Reading a nanobody interface on a plasmid stabilization protein

An arginine stands out from the helical face of this target, a plasmid stabilization protein from Methylocystis. It offers a binder both a positive charge to pair with and a long stalk to lean against.

The target sequence, possibly one domain of the protein, is: MIVRYARRAERDLAFILSYLAARSPAGARQVAAHLQASIEFIAENPGGGMATRNPRLFVKVVPKYPYKIFYRLHEQVVEIVHIRHSSRRPWLK

The starting nanobody is: QVQLQESGGGLVQPGGSLRLSCAASGSTVSKYVMGWYRQPPGKQREWVATIFLSGFTVYADSVKGRFAISRDNAKNTVYLQMNDLKPEDTAVYYCNAFRVNRDSWGQGTQVTVSS

Backbone model:
Amino acid sequence: MIVRYARRAERDLAFILSYLAARSPAGARQVAAHLQASIEFIAENPGGGMATRNPRLFVKVVPKYPYKIFYRLHEQVVEIVHIRHSSRRPWLK
Amino acid sequence: QVQLQESGGGLVQPGGSLRLSCAASGSTVSKYVMGWYRQPPGKQREWVATIFLSGFTVYADSVKGRFAISRDNAKNTVYLQMNDLKPEDTAVYYCNAFRVNRDSWGQGTQVTVSS
Repeated sequence: MIVRYARRAERDLAFILSYLAARSPAGARQVAAHLQASIEFIAENPGGGMATRNPRLFVKVVPKYPYKIFYRLHEQVVEIVHIRHSSRRPWLK
Repeated sequence: QVQLQESGGGLVQPGGSLRLSCAASGSTVSKYVMGWYRQPPGKQREWVATIFLSGFTVYADSVKGRFAISRDNAKNTVYLQMNDLKPEDTAVYYCNAFRVNRDSWGQGTQVTVSS
């Protein structure tokens, strides 16, 4: 399936990667790679995530890192809606 | 597996522009999280910009609005357009290709911003 990023997901990624890179560029690369691998998994296995209480919104937990990827399924498109740290609001709090 | 070669570095005046290129061989850039890093004189290597497989880009605060990373899959090449260059941008610039458990670097290209 085709992957599309909502504006909220783009801001989340920019915030996460900028925050991590300021502390550890190597750590930021690792997180980026695992986020990317999880998004590839969603695109190949769109039914592999968990449904949320919103019936149009799904979540995939990122292996190894405390991030969740929220997405919607459209006919030929996986829309990445937002990306959140599992235990914090906002990510950097 | 992937091999990277940077080019386009040089000497430029403050306020000037340069475009760096990172040509890949042995694999395609579209399979990797691609990035640019730089090492200023006497300092540690620092992150500059990243482009994801989807084309999504992120930037370090120090270069946001001045630098643009892009990818041309047909030419198997990643670019860094650098505008409004400052003396603080002087560094060796490195291209990086990253996947889980794979990390490849180019040899670097020197950028010098000086009057």

Numbering runs sequentially along each chain, without an antibody scheme. All structures here are computed, and every statement about binding is a prediction drawn from those models rather than a measurement.

That arginine is the target's Arg29. It forms a salt bridge with the binder's Asp103 in CDR3 and touches framework Tyr37. Also in CDR3, Phe98 and Val100 cover the target's stretch from Arg29 to His34. From CDR2, Phe52, Phe56 and Val58 meet a largely nonpolar patch around the target's Leu13, Ala14, Leu17 and Ala32, while Leu53 rests on its Gln36. Each design below swaps binder residues in the running best, initially this starting nanobody.

The Phe52Thr and Leu53His variant is expected to bind less tightly than the running best. Phe52 spans the target's Leu17, Ala32 and Gln36, and a small, polar threonine would cover less of that surface. The variant has no reliable pose, however, and the two CDR2 swaps cannot be separated here.

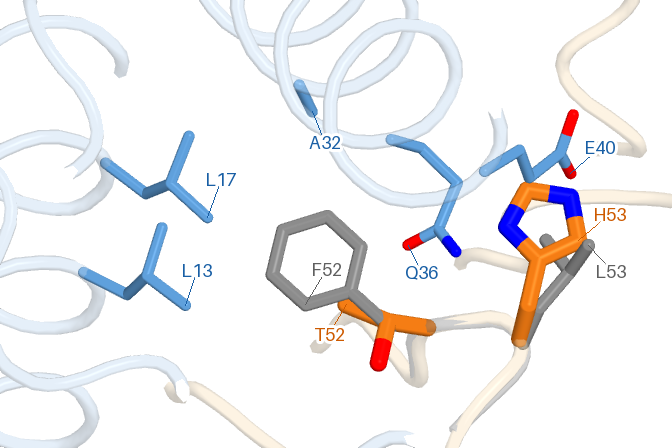
Phe52Thr and Leu53His laid onto the earlier pose near the target's Leu17, Ala32 and Gln36, with old side chains gray, new ones orange and target residues blue. These views use one predicted model apiece and draw its polar contacts as dashes; the discussion ignores those that don't recur across predictions.

Leu53His alone is predicted to make the binder neither tighter nor looser. Histidine keeps the contact with the target's Gln36 and adds a hydrogen bond to it involving the backbone, while the binder's Val33 picks up the target's Ala33. Since histidine is tolerated, the previous loss probably comes from Thr52.

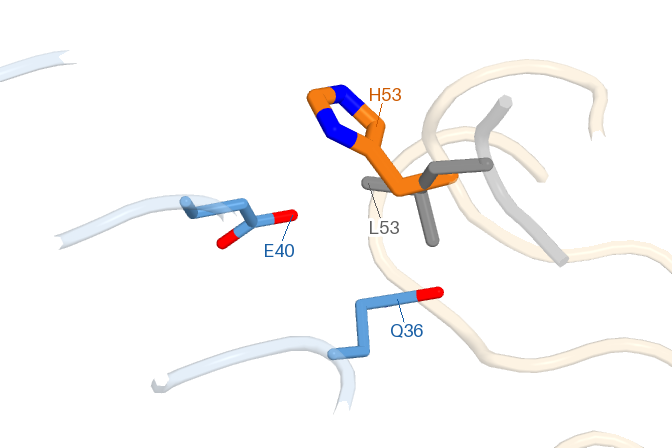
Leu53His beside the target's Gln36 and Glu40.

All told, the Phe52Tyr and Leu53Ile variant is predicted to bind no differently. Tyrosine keeps a ring against the target's Leu17 and Ala32 but lets go of Gln36, which isoleucine touches as leucine does. Both swaps roughly preserve size and shape, which may explain the tie.

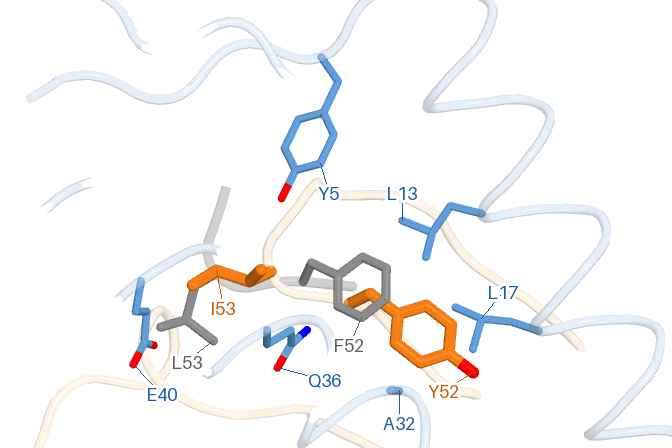
Phe52Tyr and Leu53Ile among the target's Leu17, Ala32 and Gln36.

With Leu53Arg and Val100Leu, predicted affinity is neither gained nor lost. Arginine trades packing on the target's Gln36 for a salt bridge to its Glu40, and the binder's Asp103 adds packing on the target's Arg29. Meanwhile, leucine loses valine's hold on the target's Ala33 and His34. Gains and losses may cancel, or each may matter little.

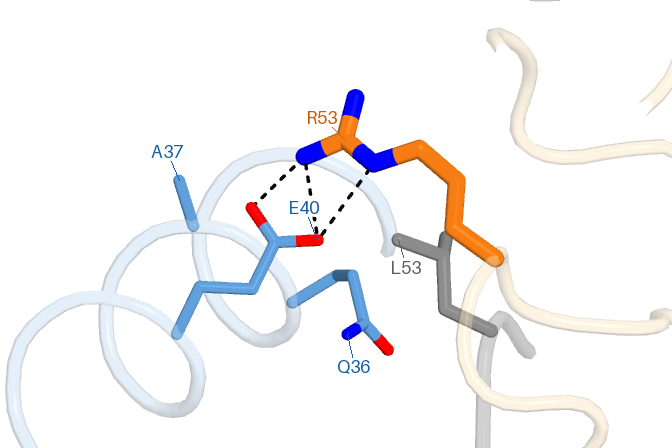
Leu53Arg near the target's Gln36, Ala37 and Glu40.

Basically, Asp103Trp pushes predicted binding sharply downward. Aspartate supplies the countercharge for the target's Arg29, whereas tryptophan is neutral and much bulkier. The model no longer settles on a pose, suggesting that the salt bridge, the small size or both help anchor CDR3.

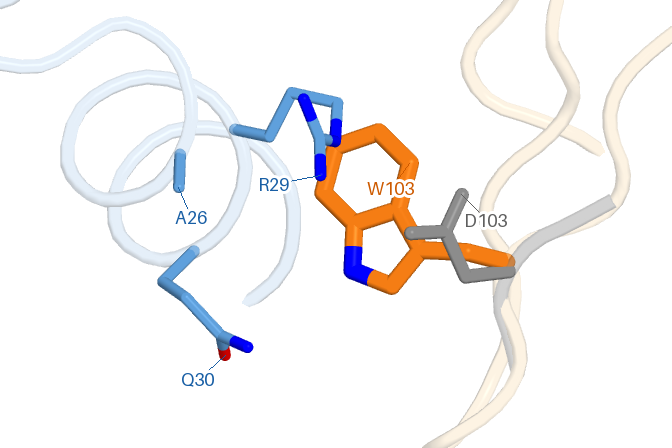
Asp103Trp laid onto the earlier pose near the target's Ala26, Arg29 and Gln30.

After Phe56Arg and Val100Gly, the binder is predicted to bind more loosely. Phe56 lies against the target's Glu10 and Leu13, and Val100 against its Ala33 and His34. Arginine could in principle pair with the glutamate, but both swaps give up nonpolar surface, and glycine may also slacken CDR3. No dependable pose emerges, and either swap could be responsible.

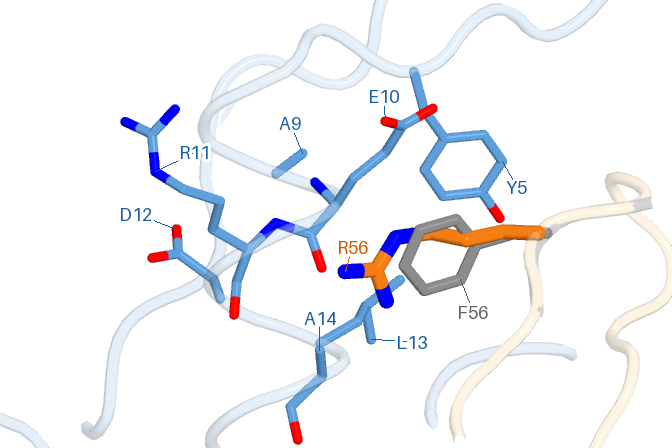
Phe56Arg laid onto the earlier pose near the target's Glu10, Leu13 and Ala14.

The Phe98Trp variant is expected to bind less tightly than the running best. Phenylalanine sits against the target's Arg29, Gln30 and Ala33, and tryptophan's double ring may be too large for that space. Crowding is only an inference, because the variant's placement is uncertain.

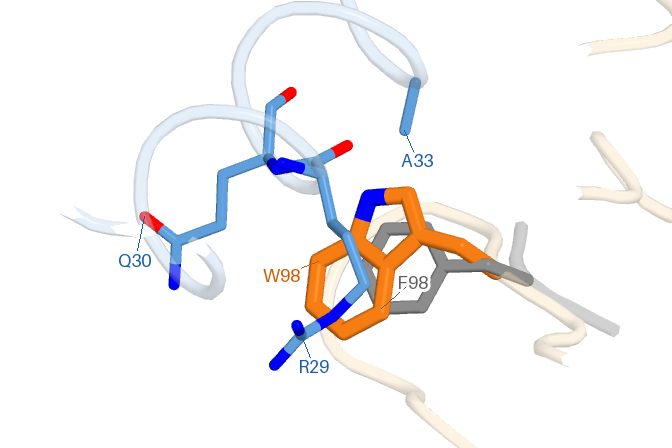
Phe98Trp beside the target's Arg29, Gln30 and Ala33.

Phe52Trp with Arg99Gly is predicted to make for a looser binder. Tryptophan may overfill the spot by the target's Leu17 and Ala32. Arg99 only grazes the target's Ala33 and Glu40, but glycine removes its charge and makes the CDR3 backbone more flexible. With no trustworthy pose, the cause stays open.

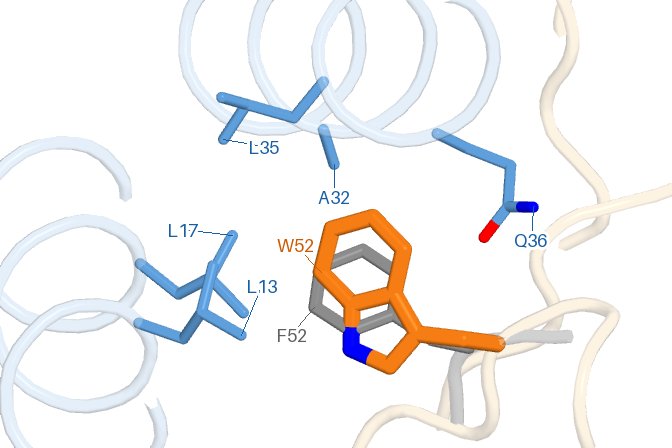
Phe52Trp among the target's Leu17, Ala32 and Gln36.

All told, the Leu53Met and Phe98Trp variant is expected to bind more weakly. Methionine is a modest change from the leucine on the target's Gln36, but again the complex is poorly defined. Trp98 causes a similar drop alone, so it is the likelier cause, and methionine offers no evident rescue.

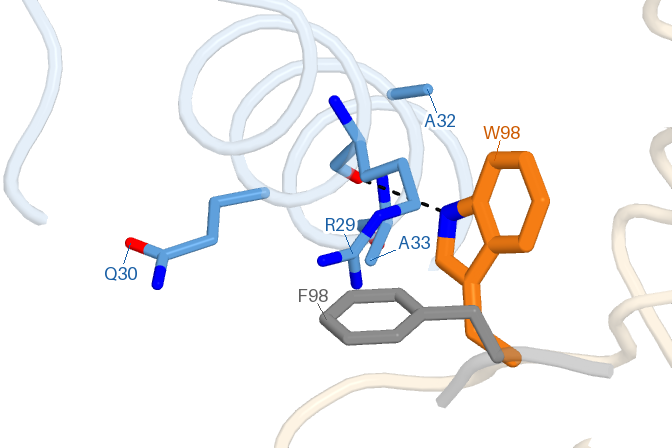
Phe98Trp near the target's Arg29, Gln30, Ala32 and Ala33.

As a result of Leu53Pro, predicted affinity rises greatly, and this design becomes the running best. Proline touches the target's Gln36 just as leucine does, so the contacts do not explain the gain. Its ring restricts the backbone and may hold CDR2 in a shape suited to binding, which the other side chains tried here cannot do in the same way.

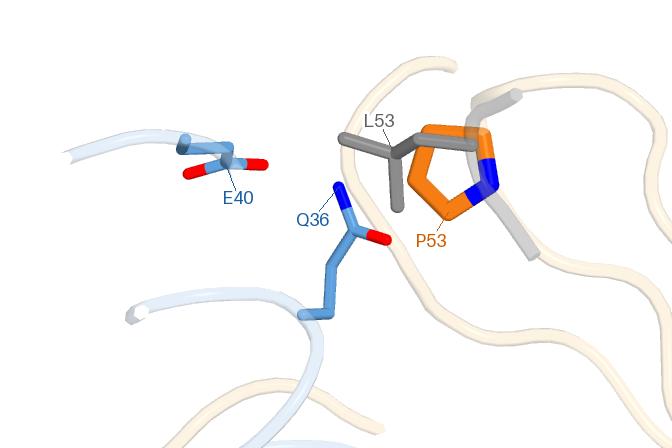
Leu53Pro beside the target's Gln36 and Glu40.

Basically, Asn96Trp sends predicted binding steeply downward. Asn96, at the base of CDR3, only brushes the target's Arg29, and the tryptophan variant finds no convincing pose. A large ring here may crowd the arginine or disturb the loop, so a light contact need not mean spare room.

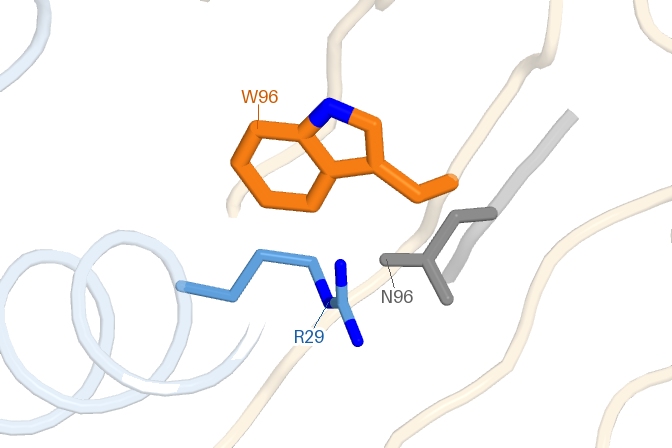
Asn96Trp beside the target's Arg29.

After Phe98Ser, the binder is predicted to bind tighter, and serine joins Pro53 in the running best. Serine gives up the ring's packing on the target's Arg29, Gln30 and Ala33, keeping just a faint touch on Arg29. The binder's Phe52 also loses the target's Gln36. Lost contacts do not account for a gain, but alongside the tryptophan result they suggest that an aromatic ring fits awkwardly at position 98.

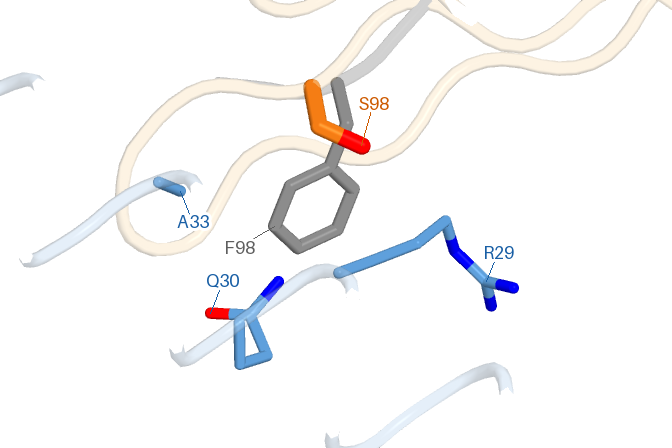
Phe98Ser near the target's Arg29, Gln30 and Ala33.

The Val58Ile and Asn101Ser variant is expected to bind about as well as the running best, and neither swap is kept. Isoleucine covers the target's Ala14 and Leu17 as valine does, and serine, like asparagine, scarcely reaches its Gln30. Similar chemistry makes similar contacts.

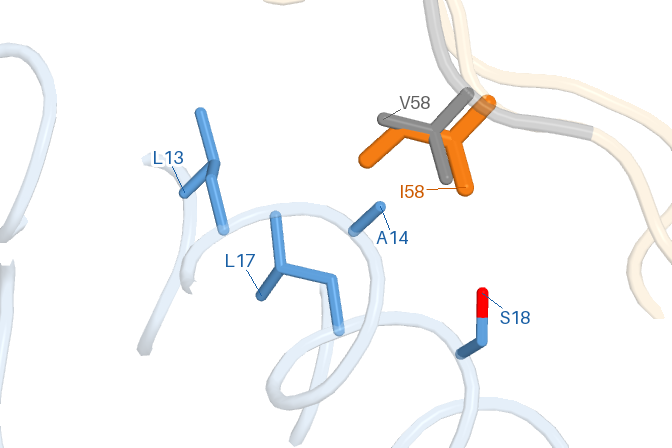
Val58Ile among the target's Leu13, Ala14, Leu17 and Ser18.

Arg102Ser is predicted to leave the binder neither tighter nor looser, so arginine stays. Neither side chain makes lasting contact with the target, which probably explains why this CDR3 position can shed both bulk and charge.

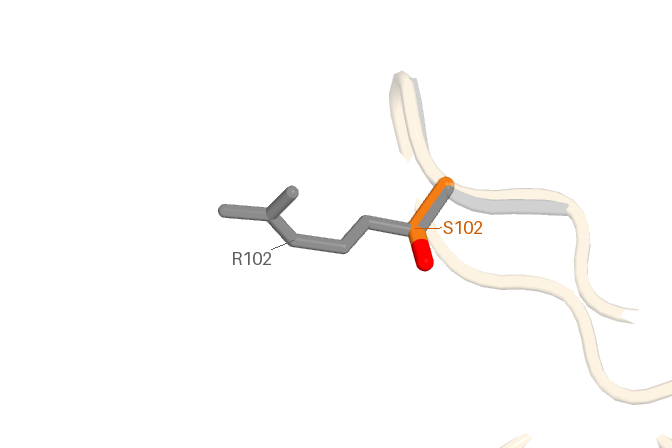
Arg102Ser, with no target residue close enough to be drawn.

All told, the Ser98Ile and Asn101Asp variant is predicted to bind more strongly, and both swaps enter the running best. Isoleucine restores packing on the target's Arg29, Gln30 and Ala33 without an aromatic ring. Aspartate loses asparagine's faint touch on Gln30, though its negative charge could suit the neighborhood of Arg29 from a distance. The packing is the more visible explanation, but neither swap is tested alone.

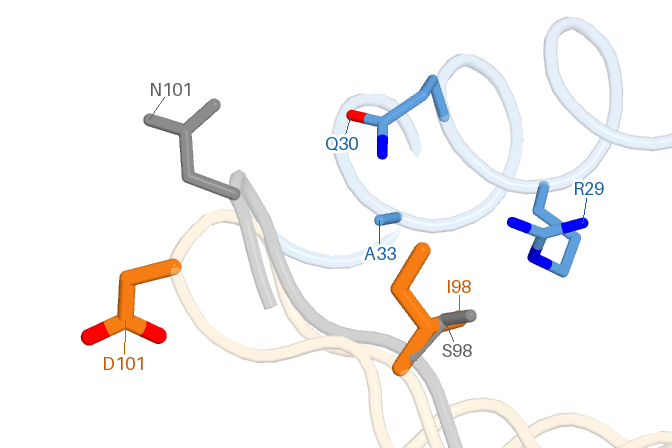
Ser98Ile and Asn101Asp near the target's Arg29, Gln30 and Ala33.

As a result of Asn96Leu and Ile98Val, a great deal of predicted affinity is lost. Asn96 by now packs against the target's Arg29, and leucine does too, but without a polar amide. The shorter valine keeps Arg29 and loses the target's Gln30 and Ala33, while the binder's Asp103 gains packing on Arg29. Because even serine is tolerated at 98 and both replacements of Asn96 accompany large drops, Leu96 is the stronger suspect, though the pair leaves this unproven.

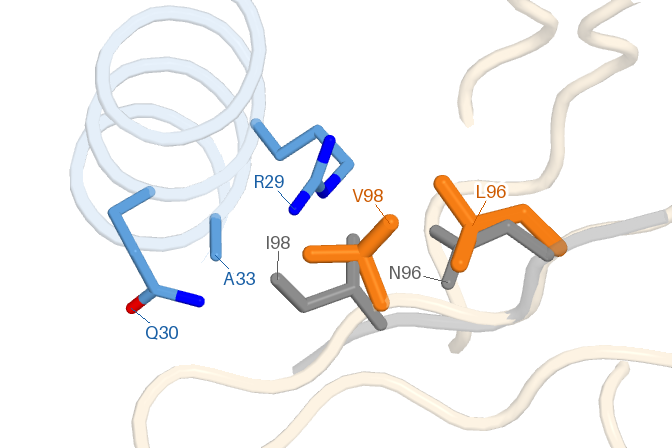
Ile98Val and Asn96Leu beside the target's Arg29, Gln30 and Ala33.

The best design overall carries Leu53Pro, Phe98Ile and Asn101Asp. It is predicted to bind far more tightly than the start, with a confidently modelled interface.

Its sequence is: QVQLQESGGGLVQPGGSLRLSCAASGSTVSKYVMGWYRQPPGKQREWVATIFPSGFTVYADSVKGRFAISRDNAKNTVYLQMNDLKPEDTAVYYCNAIRVDRDSWGQGTQVTVSS

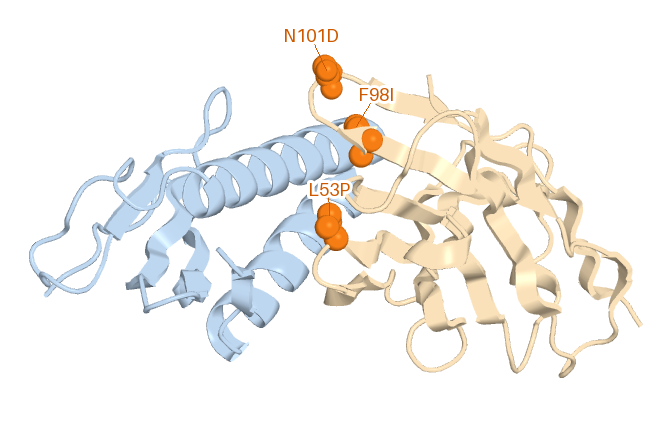
The final complex, with the target pale blue, the binder pale orange and side chains that differ from the start shown as orange spheres.

The predictions favor a binder that surrounds the target's Arg29, with Asp103 supplying negative charge, a small polar Asn96 alongside, and Tyr37 and Trp105 packing against it. At binder position 98 they favor a medium, branched side chain such as isoleucine, reaching the target's Gln30 and Ala33. In the final model, the binder's Val100 covers the target's Ala33 and His34, and its Arg99 pairs with the target's Glu40.

Over the target's Leu13, Ala14, Leu17 and Ala32, the models favor nonpolar cover: phenylalanine or tyrosine at binder position 52, phenylalanine at 56, and valine or isoleucine at 58. Proline at 53, against the target's Gln36, gives the largest predicted gain, while positions 101 and 102 appear forgiving. The predictions argue against tryptophan at 96, 98 or 103 and, less certainly because the swaps come in pairs, against leucine at 96 or giving up the single ring at 52 or 56.